Student: What is the target, and where is its site?

Tutor: It is a cyanobacterial response regulator receiver protein, possibly just one domain. The site spans helices, a strand and loops, mostly toward the C-terminus. Computation alone supplies the structures and binding effects here; nothing is measured.

Student: The target sequence is METPENERLVLVIDDQPDHLQIIKRVLAESTVPCQVVAIPSSHQAIEFLHHRGDYCQASRPDLILLDAHLADGDSQTVLLEVKTDNSLRRIPTIILSPTSDQESVISSYQLQCNSYVVEPHDLINLTDVIRVIESFWLNIVTLPSE

The starting minibinder is METLAEIVERAFREVKERLKAEADDGELKVRGMELSNPNGRIPILFLASKNGRKFAAEFVADEDKPDELTIPSEKDVPGFDNDAPDFRVR

A model of the two together, with the target as the first chain:
Amino acid sequence: METPENERLVLVIDDQPDHLQIIKRVLAESTVPCQVVAIPSSHQAIEFLHHRGDYCQASRPDLILLDAHLADGDSQTVLLEVKTDNSLRRIPTIILSPTSDQESVISSYQLQCNSYVVEPHDLINLTDVIRVIESFWLNIVTLPSE
Amino acid sequence: METLAEIVERAFREVKERLKAEADDGELKVRGMELSNPNGRIPILFLASKNGRKFAAEFVADEDKPDELTIPSEKDVPGFDNDAPDFRVR
Repeated sequence: METPENERLVLVIDDQPDHLQIIKRVLAESTVPCQVVAIPSSHQAIEFLHHRGDYCQASRPDLILLDAHLADGDSQTVLLEVKTDNSLRRIPTIILSPTSDQESVISSYQLQCNSYVVEPHDLINLTDVIRVIESFWLNIVTLPSE
Repeated sequence: METLAEIVERAFREVKERLKAEADDGELKVRGMELSNPNGRIPILFLASKNGRKFAAEFVADEDKPDELTIPSEKDVPGFDNDAPDFRVR
């Protein structure tokens, strides 16, 4: 019988290299070992989640960070795909958005996102936000092993 | 100076302590957490369950006022009805 491994896989769906650099830095400092997979488009993310094409060897993520501002505009399509699939819907999916626009927040929760986190404006930088996500979702929450 | 992550950790700890004081020993689970920062306040909303009951616990940190924690005695959270999974916490 195999024992579970301890390394978490965090899928980051974001097309901004500066965001990715910060996310990787914060997660590298975590006491929970984790690997980051960065995918810049909604289409590639869906292929990753379904193990298609170049991603046929991909592992299932333990956590998804989804930027609401993808240049291809399809972040809600990714959320819908994750939350309507019985095997994927159990993966915590965190929406990062620069706005607290009520319509965007409500629609994300109607699609069952697990967090809607407003990206920093003037007072809170992205590093602080990613540390919250790391602390809460990787340390306080006990994510299931696969 | 308390970091944002430390504020969230403290907020969740206070939710756990408040719920221990009830006569109910069931396991606390969490469904989600919302964080925003309107107008210099830091509202943190925990979507949680205990003993099959679902609720939103709102913690508000503020520089100028004492922290506020509100846990409604009733339970349905609009827009969070469901079969979404809850997660165990430490």

How does the binder fare with p.Gly32Met and p.Phe87Trp?

Tutor: Gly32, in its first strand, grazes target Asn114 and Trp137; loop residue Phe87 rests against target Arg90, Pro92, Trp137 and Val141. The design is predicted to bind far worse, with no reliable pose. Either larger side chain may crowd the region near Trp137.

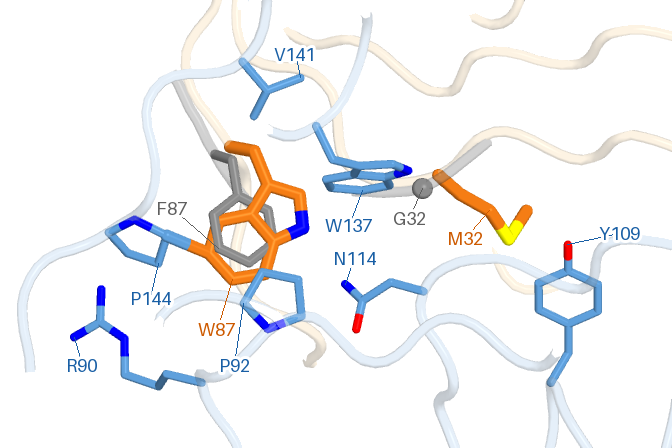
Binder p.Gly32Met and p.Phe87Trp near target Asn114 and Trp137, with old side chains gray, new ones orange and target residues blue. These views use one predicted model apiece and draw its polar contacts as dashes; only those that persist from model to model count as bonds in the text.

Student: What about p.Val30Gln with p.Phe46Tyr?

Tutor: Both strand residues lean on target Phe136. Predicted affinity decreases sharply, and the binder's placement becomes uncertain. Polar groups probably suit this greasy patch poorly.

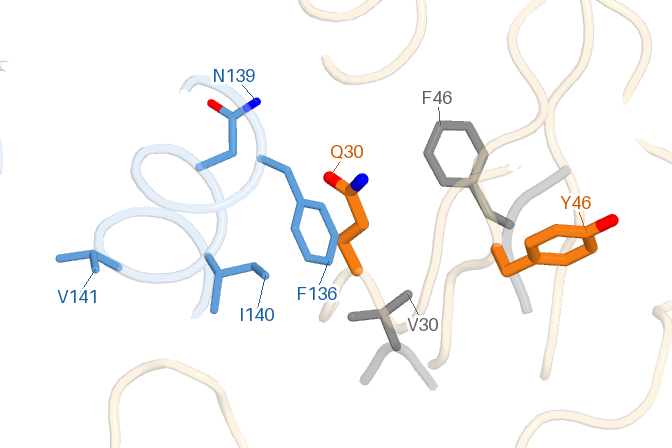
Binder p.Val30Gln and p.Phe46Tyr near target Phe136 and Ile140.

Student: And p.Gly79Asn with p.Phe80Glu?

Tutor: In the binder's loop, Gly79 brushes target Tyr109 and Phe80 lies against it. The design is much less likely to bind, by the model. No dependable pose emerges; losing an aromatic contact or glycine's flexibility could be responsible.

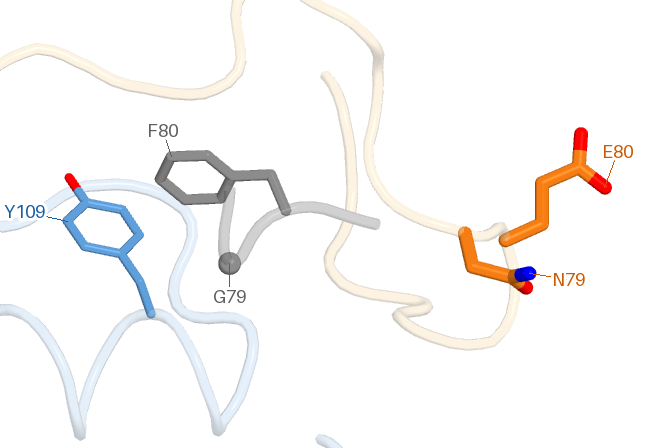
Binder p.Gly79Asn and p.Phe80Glu overlaid on the earlier pose, near target Tyr109.

Student: What do p.Glu34His and p.Phe87Tyr do?

Tutor: Strand residue Glu34 touches target Tyr109, and Phe87 sits by target Pro92 and Trp137. This design is predicted to bind better and becomes the running best. His34 contacts target Val105, Tyr109 and Tyr116, hydrogen-bonding to Tyr109 and the Tyr116 backbone. Tyr87 keeps its ring contacts and hydrogen-bonds to the backbone of target Arg90. Rings that also offer hydrogen bonds seem suitable, though either could account for the gain.

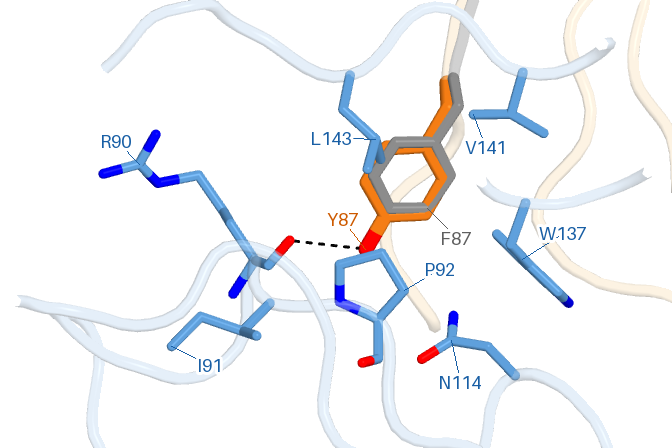
Binder p.Phe87Tyr among target Arg90, Pro92, Trp137 and Val141.

Student: Building on that, p.Ala84Thr and p.Pro85Arg?

Tutor: Loop residue Ala84 meets target Gln112, while Pro85 meets target Arg89 and Arg90. The pair is computed to be unfavorable. Thr84 hydrogen-bonds to Gln112, but Arg85 brings positive charge beside target Arg90, and repulsion may outweigh that bond.

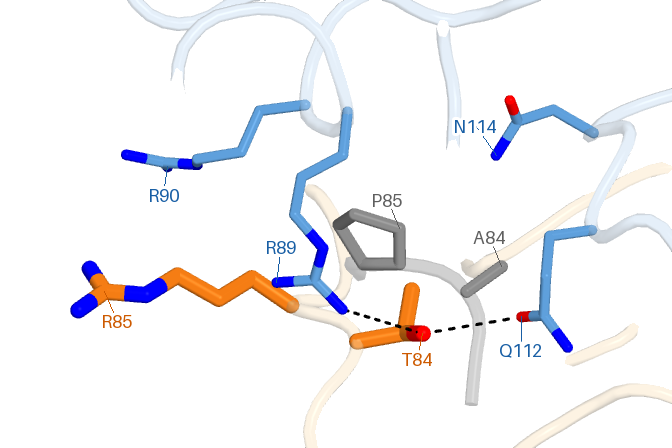
Binder p.Ala84Thr and p.Pro85Arg near target Arg89, Arg90 and Gln112.

Student: How about p.Ala5Tyr with p.Val89Leu?

Tutor: Ala5, in the binder's helix, touches target Arg131 and Val132; Val89, in its tail, touches target Ile140 and Val141. The result is far inferior by the score. Tyr5 also reaches target Ser135, but Leu89 only skims its partners, and binder Met33 loses its backbone pairing with target Asn114. Extra bulk may shift the binder.

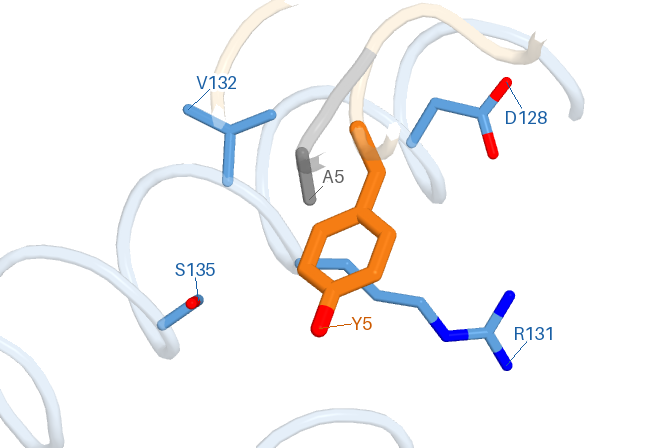
Binder p.Ala5Tyr near target Arg131, Val132 and Ser135.

Student: What happens with p.Asn37Leu and p.Asp83Ser?

Tutor: Both are in loops: Asn37 has no lasting target contact, and Asp83 makes a backbone hydrogen bond to target Arg89. Predicted affinity is essentially unchanged, so neither is kept. Leu37 grazes target Val129; Ser83 retains the backbone bond and adds a hydrogen bond to target Gln112. The acid appears dispensable.

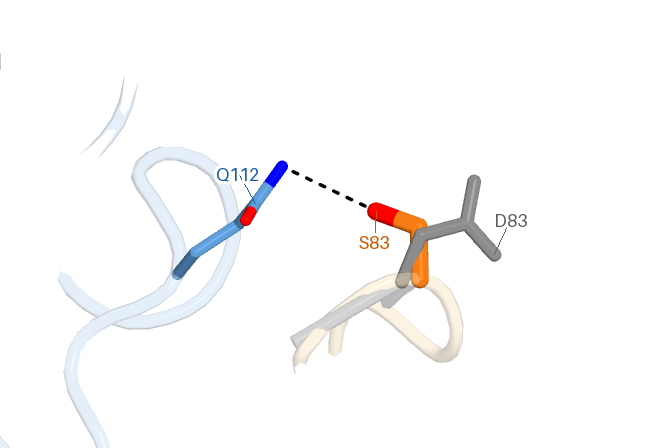
Binder p.Asp83Ser beside target Gln112.

Student: And p.Met33Trp with p.Gly79Asn?

Tutor: Strand residue Met33 rests on target Phe136, its backbone bonding to target Tyr109, Asn114 and Ser115. Gly79 skims target Ile106, Tyr109 and Gln110. By the model, binding is far less likely. Trp33 spreads across target Val117, Val132, Ile133, Phe136 and Trp137, but Asn79 has no stable contact, and binder His34 loses its bond to Tyr109. The big ring may displace neighbors, or the loop may need glycine.

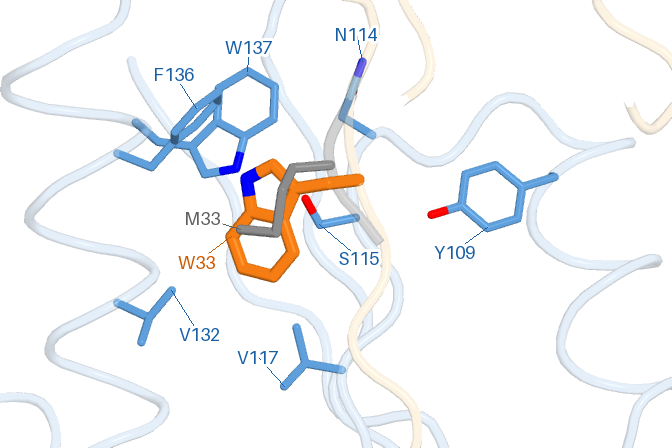
Binder p.Met33Trp among target Val117, Val132, Phe136 and Trp137.

Student: What about p.Met33Phe with p.Asp83Gln?

Tutor: Again, Met33 lies on target Phe136 and Asp83 bonds to target Arg89. The design is predicted to bind about equally well, leaving the running best in place. Phe33 contacts target Val117, Val132 and Phe136, so this hydrophobic patch apparently tolerates a modest ring. Gln83 preserves the backbone bond, which needs no particular side chain.

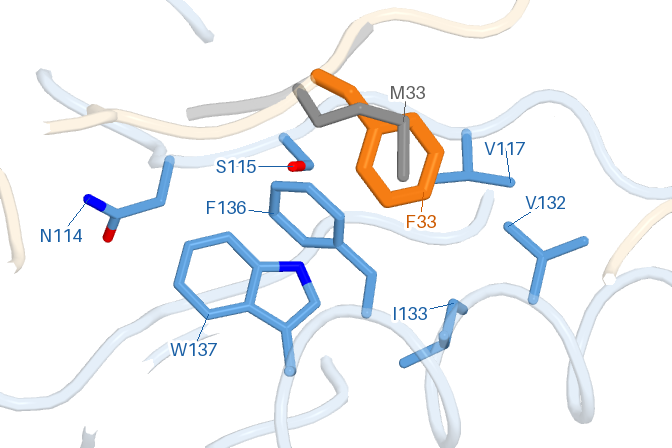
Binder p.Met33Phe near target Val117, Val132 and Phe136.

Student: How do p.Asn37Leu and p.Glu74Ile fare?

Tutor: Neither original loop residue contacts the target consistently. Predicted affinity increases, and both substitutions enter the running best. Leu37 and Ile74 also lack steady contacts, although binder Gly79 gains a backbone hydrogen bond to target Gln110. The contacts don't really explain the gain, and Leu37 brought none when paired with Ser83.

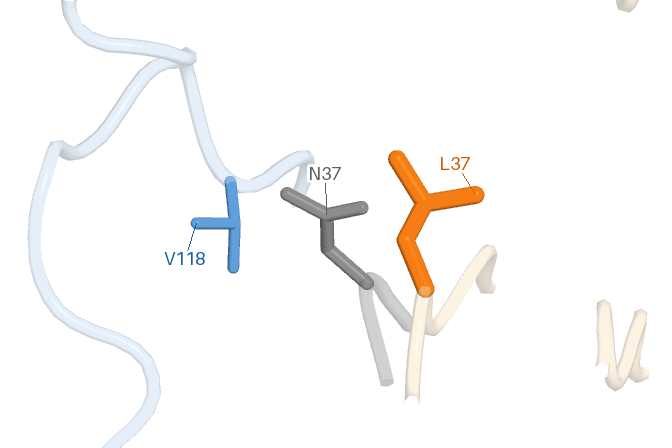
Binder p.Asn37Leu with target Val118.

Student: From there, p.Ala84Arg and p.Tyr87Ser?

Tutor: Ala84 touches target Gln112. Tyr87 bonds to the backbone of target Arg90 and nestles against Pro92, Trp137, Val141 and Pro144. The pair is computed to be strongly unfavorable, without a trustworthy pose. Serine probably leaves the ring's space empty, and arginine adds charge near an already positive target loop.

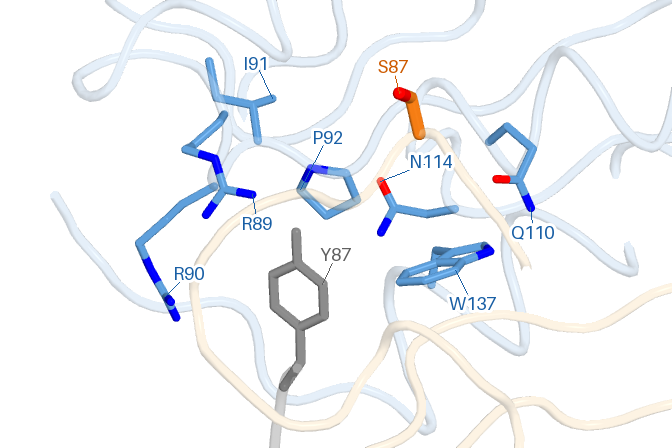
Binder p.Tyr87Ser overlaid on the earlier pose, near target Arg90, Pro92 and Trp137.

Student: And p.Leu4Phe with p.Leu35Lys?

Tutor: Helix residue Leu4 and strand residue Leu35 both touch target Val132, and Leu4 also meets target Asp128. Predicted binding is much worse. Phe4 keeps those partners, but Lys35 leaves Val132 and merely brushes target Tyr116, Val117 and Val118. Binder Ala5 loses its contacts too. A charge likely fits this nonpolar surface badly.

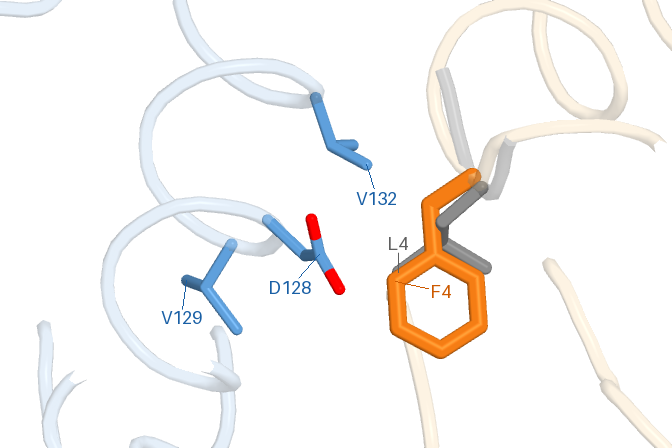
Binder p.Leu4Phe near target Asp128, Val129 and Val132.

Student: What about p.Phe80Leu and p.Asn82Asp?

Tutor: Phe80 covers target Val105 and Tyr109, and its loop neighbor Asn82 hydrogen-bonds to the Tyr109 backbone. By the score, the design is inferior. Leu80 retains only Tyr109, Asp82 makes no lasting contact, and binder His34 lets go of Tyr109. Aspartate cannot donate the amide's hydrogen bond, which may matter alongside the lost ring.

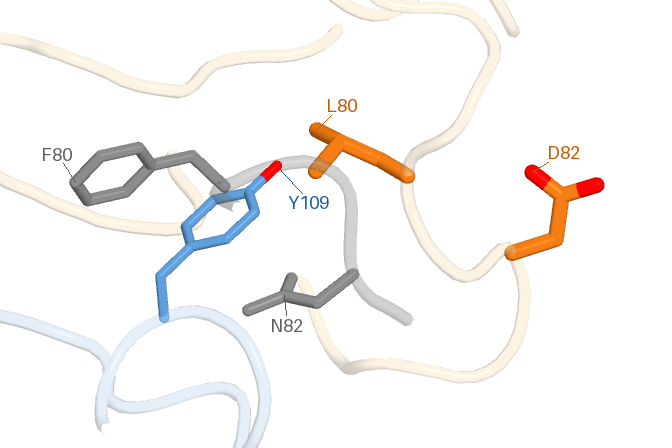
Binder p.Phe80Leu and p.Asn82Asp near target Tyr109, with the old binder overlaid on the new pose.

Student: And p.Phe12His with p.Gly32Ser?

Tutor: Helix residue Phe12 presses against target Phe136 and Ile140, while Gly32 lightly touches target Asn114 and Trp137. Predicted affinity drops steeply, and no pose is convincing. Histidine may be too polar here, or position 32 may lack room for any side chain.

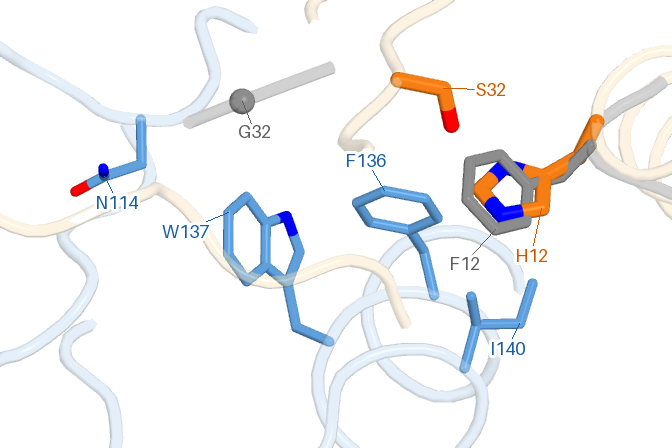
Binder p.Phe12His and p.Gly32Ser overlaid on the earlier pose, near target Asn114, Phe136, Trp137 and Ile140.

Student: What follows from p.Phe80Glu and p.Ala84Leu?

Tutor: Phe80 sits against target Val105 and Tyr109, and Ala84 against target Gln112. The model makes this design less likely to bind. Leu84 still touches Gln112, but Glu80 has no stable partner, and binder Gly79 and Asn82 lose their hydrogen bonds to the target. The ring plausibly anchors this loop.

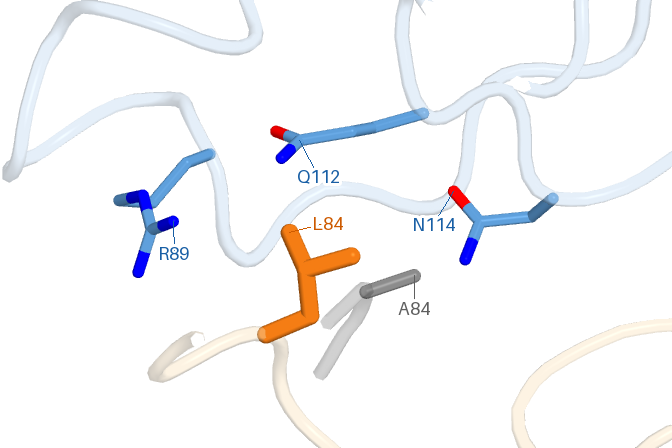
Binder p.Ala84Leu near target Arg89, Gln112 and Asn114.

Student: How about p.Leu35Gln with p.Ala84Leu?

Tutor: Leu35 contacts target Val132, and Ala84 target Gln112. The design is greatly inferior by the score, and its placement is unreliable. Since Leu84 allowed a pose alongside Glu80, suspicion falls on polar Gln35, though it is not isolated.

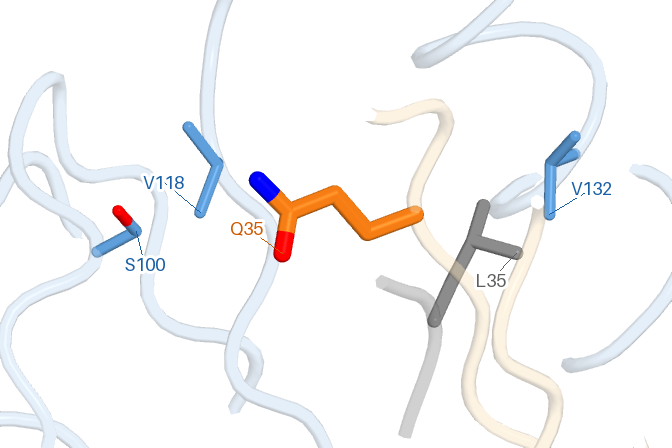
Binder p.Leu35Gln overlaid on the earlier pose, near target Val118 and Val132.

Student: And p.Glu9Met with p.Ala84Val?

Tutor: Helix residue Glu9 hydrogen-bonds to target Ser135, and Ala84 adjoins target Gln112. The combination is computed to be highly unfavorable. Met9 trades that bond for contact with target Ser135, Phe136 and Ile140, while Val84 stays at Gln112. Binder His34 loses its bond to target Tyr109, and Phe80 its contact there, suggesting a shifted fit.

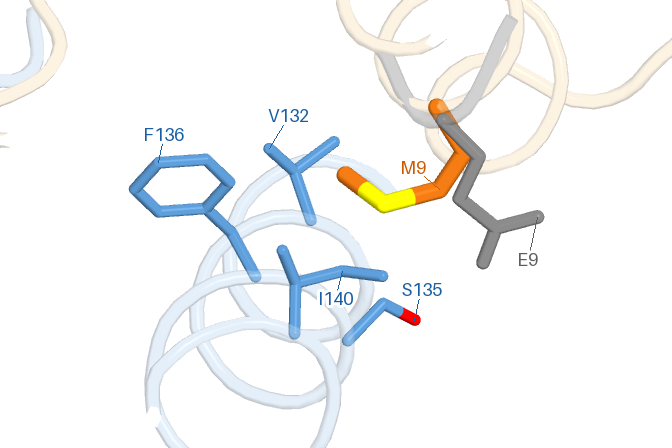
Binder p.Glu9Met near target Ser135, Phe136 and Ile140.

Student: Which design is best overall?

Tutor: The one carrying p.Glu34His, p.Asn37Leu, p.Glu74Ile and p.Phe87Tyr. It is predicted to bind better than the start, with a confidently modelled interface.

Its sequence is METLAEIVERAFREVKERLKAEADDGELKVRGMHLSLPNGRIPILFLASKNGRKFAAEFVADEDKPDELTIPSIKDVPGFDNDAPDYRVR

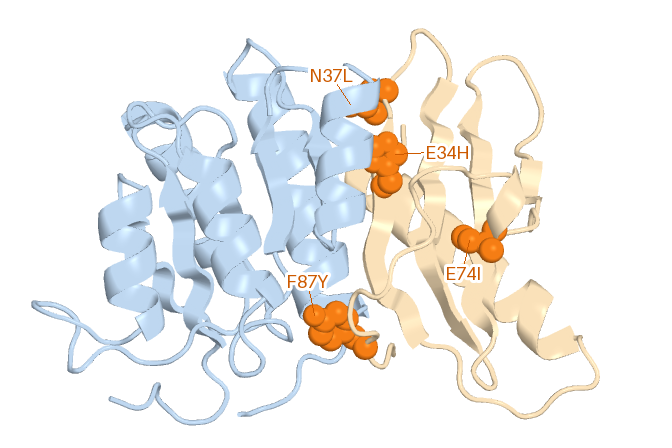
The final complex, with the target pale blue, the binder pale orange and side chains that differ from the start as orange spheres.

Student: So what does this target want from a binder?

Tutor: The predictions favor nonpolar cover for target Val132, Phe136 and Ile140, supplied by binder Leu4, Val8, Phe12, Val30, Met33, Leu35 and Phe46. They favor His34 and Phe80 around target Tyr109, and Tyr87 by target Pro92 and Trp137. Binder Glu9 and Asn82 provide side-chain hydrogen bonds, while the first strand and tail pair with target backbone. Binder position 83 seems tolerant of other polar residues.

Because the substitutions come in pairs, individual preferences are inferences. Still, the predictions favor keeping binder positions 5, 32, 79 and 84 small, and avoiding polar replacements on the hydrophobic patch or positive charge near target Arg89 and Arg90.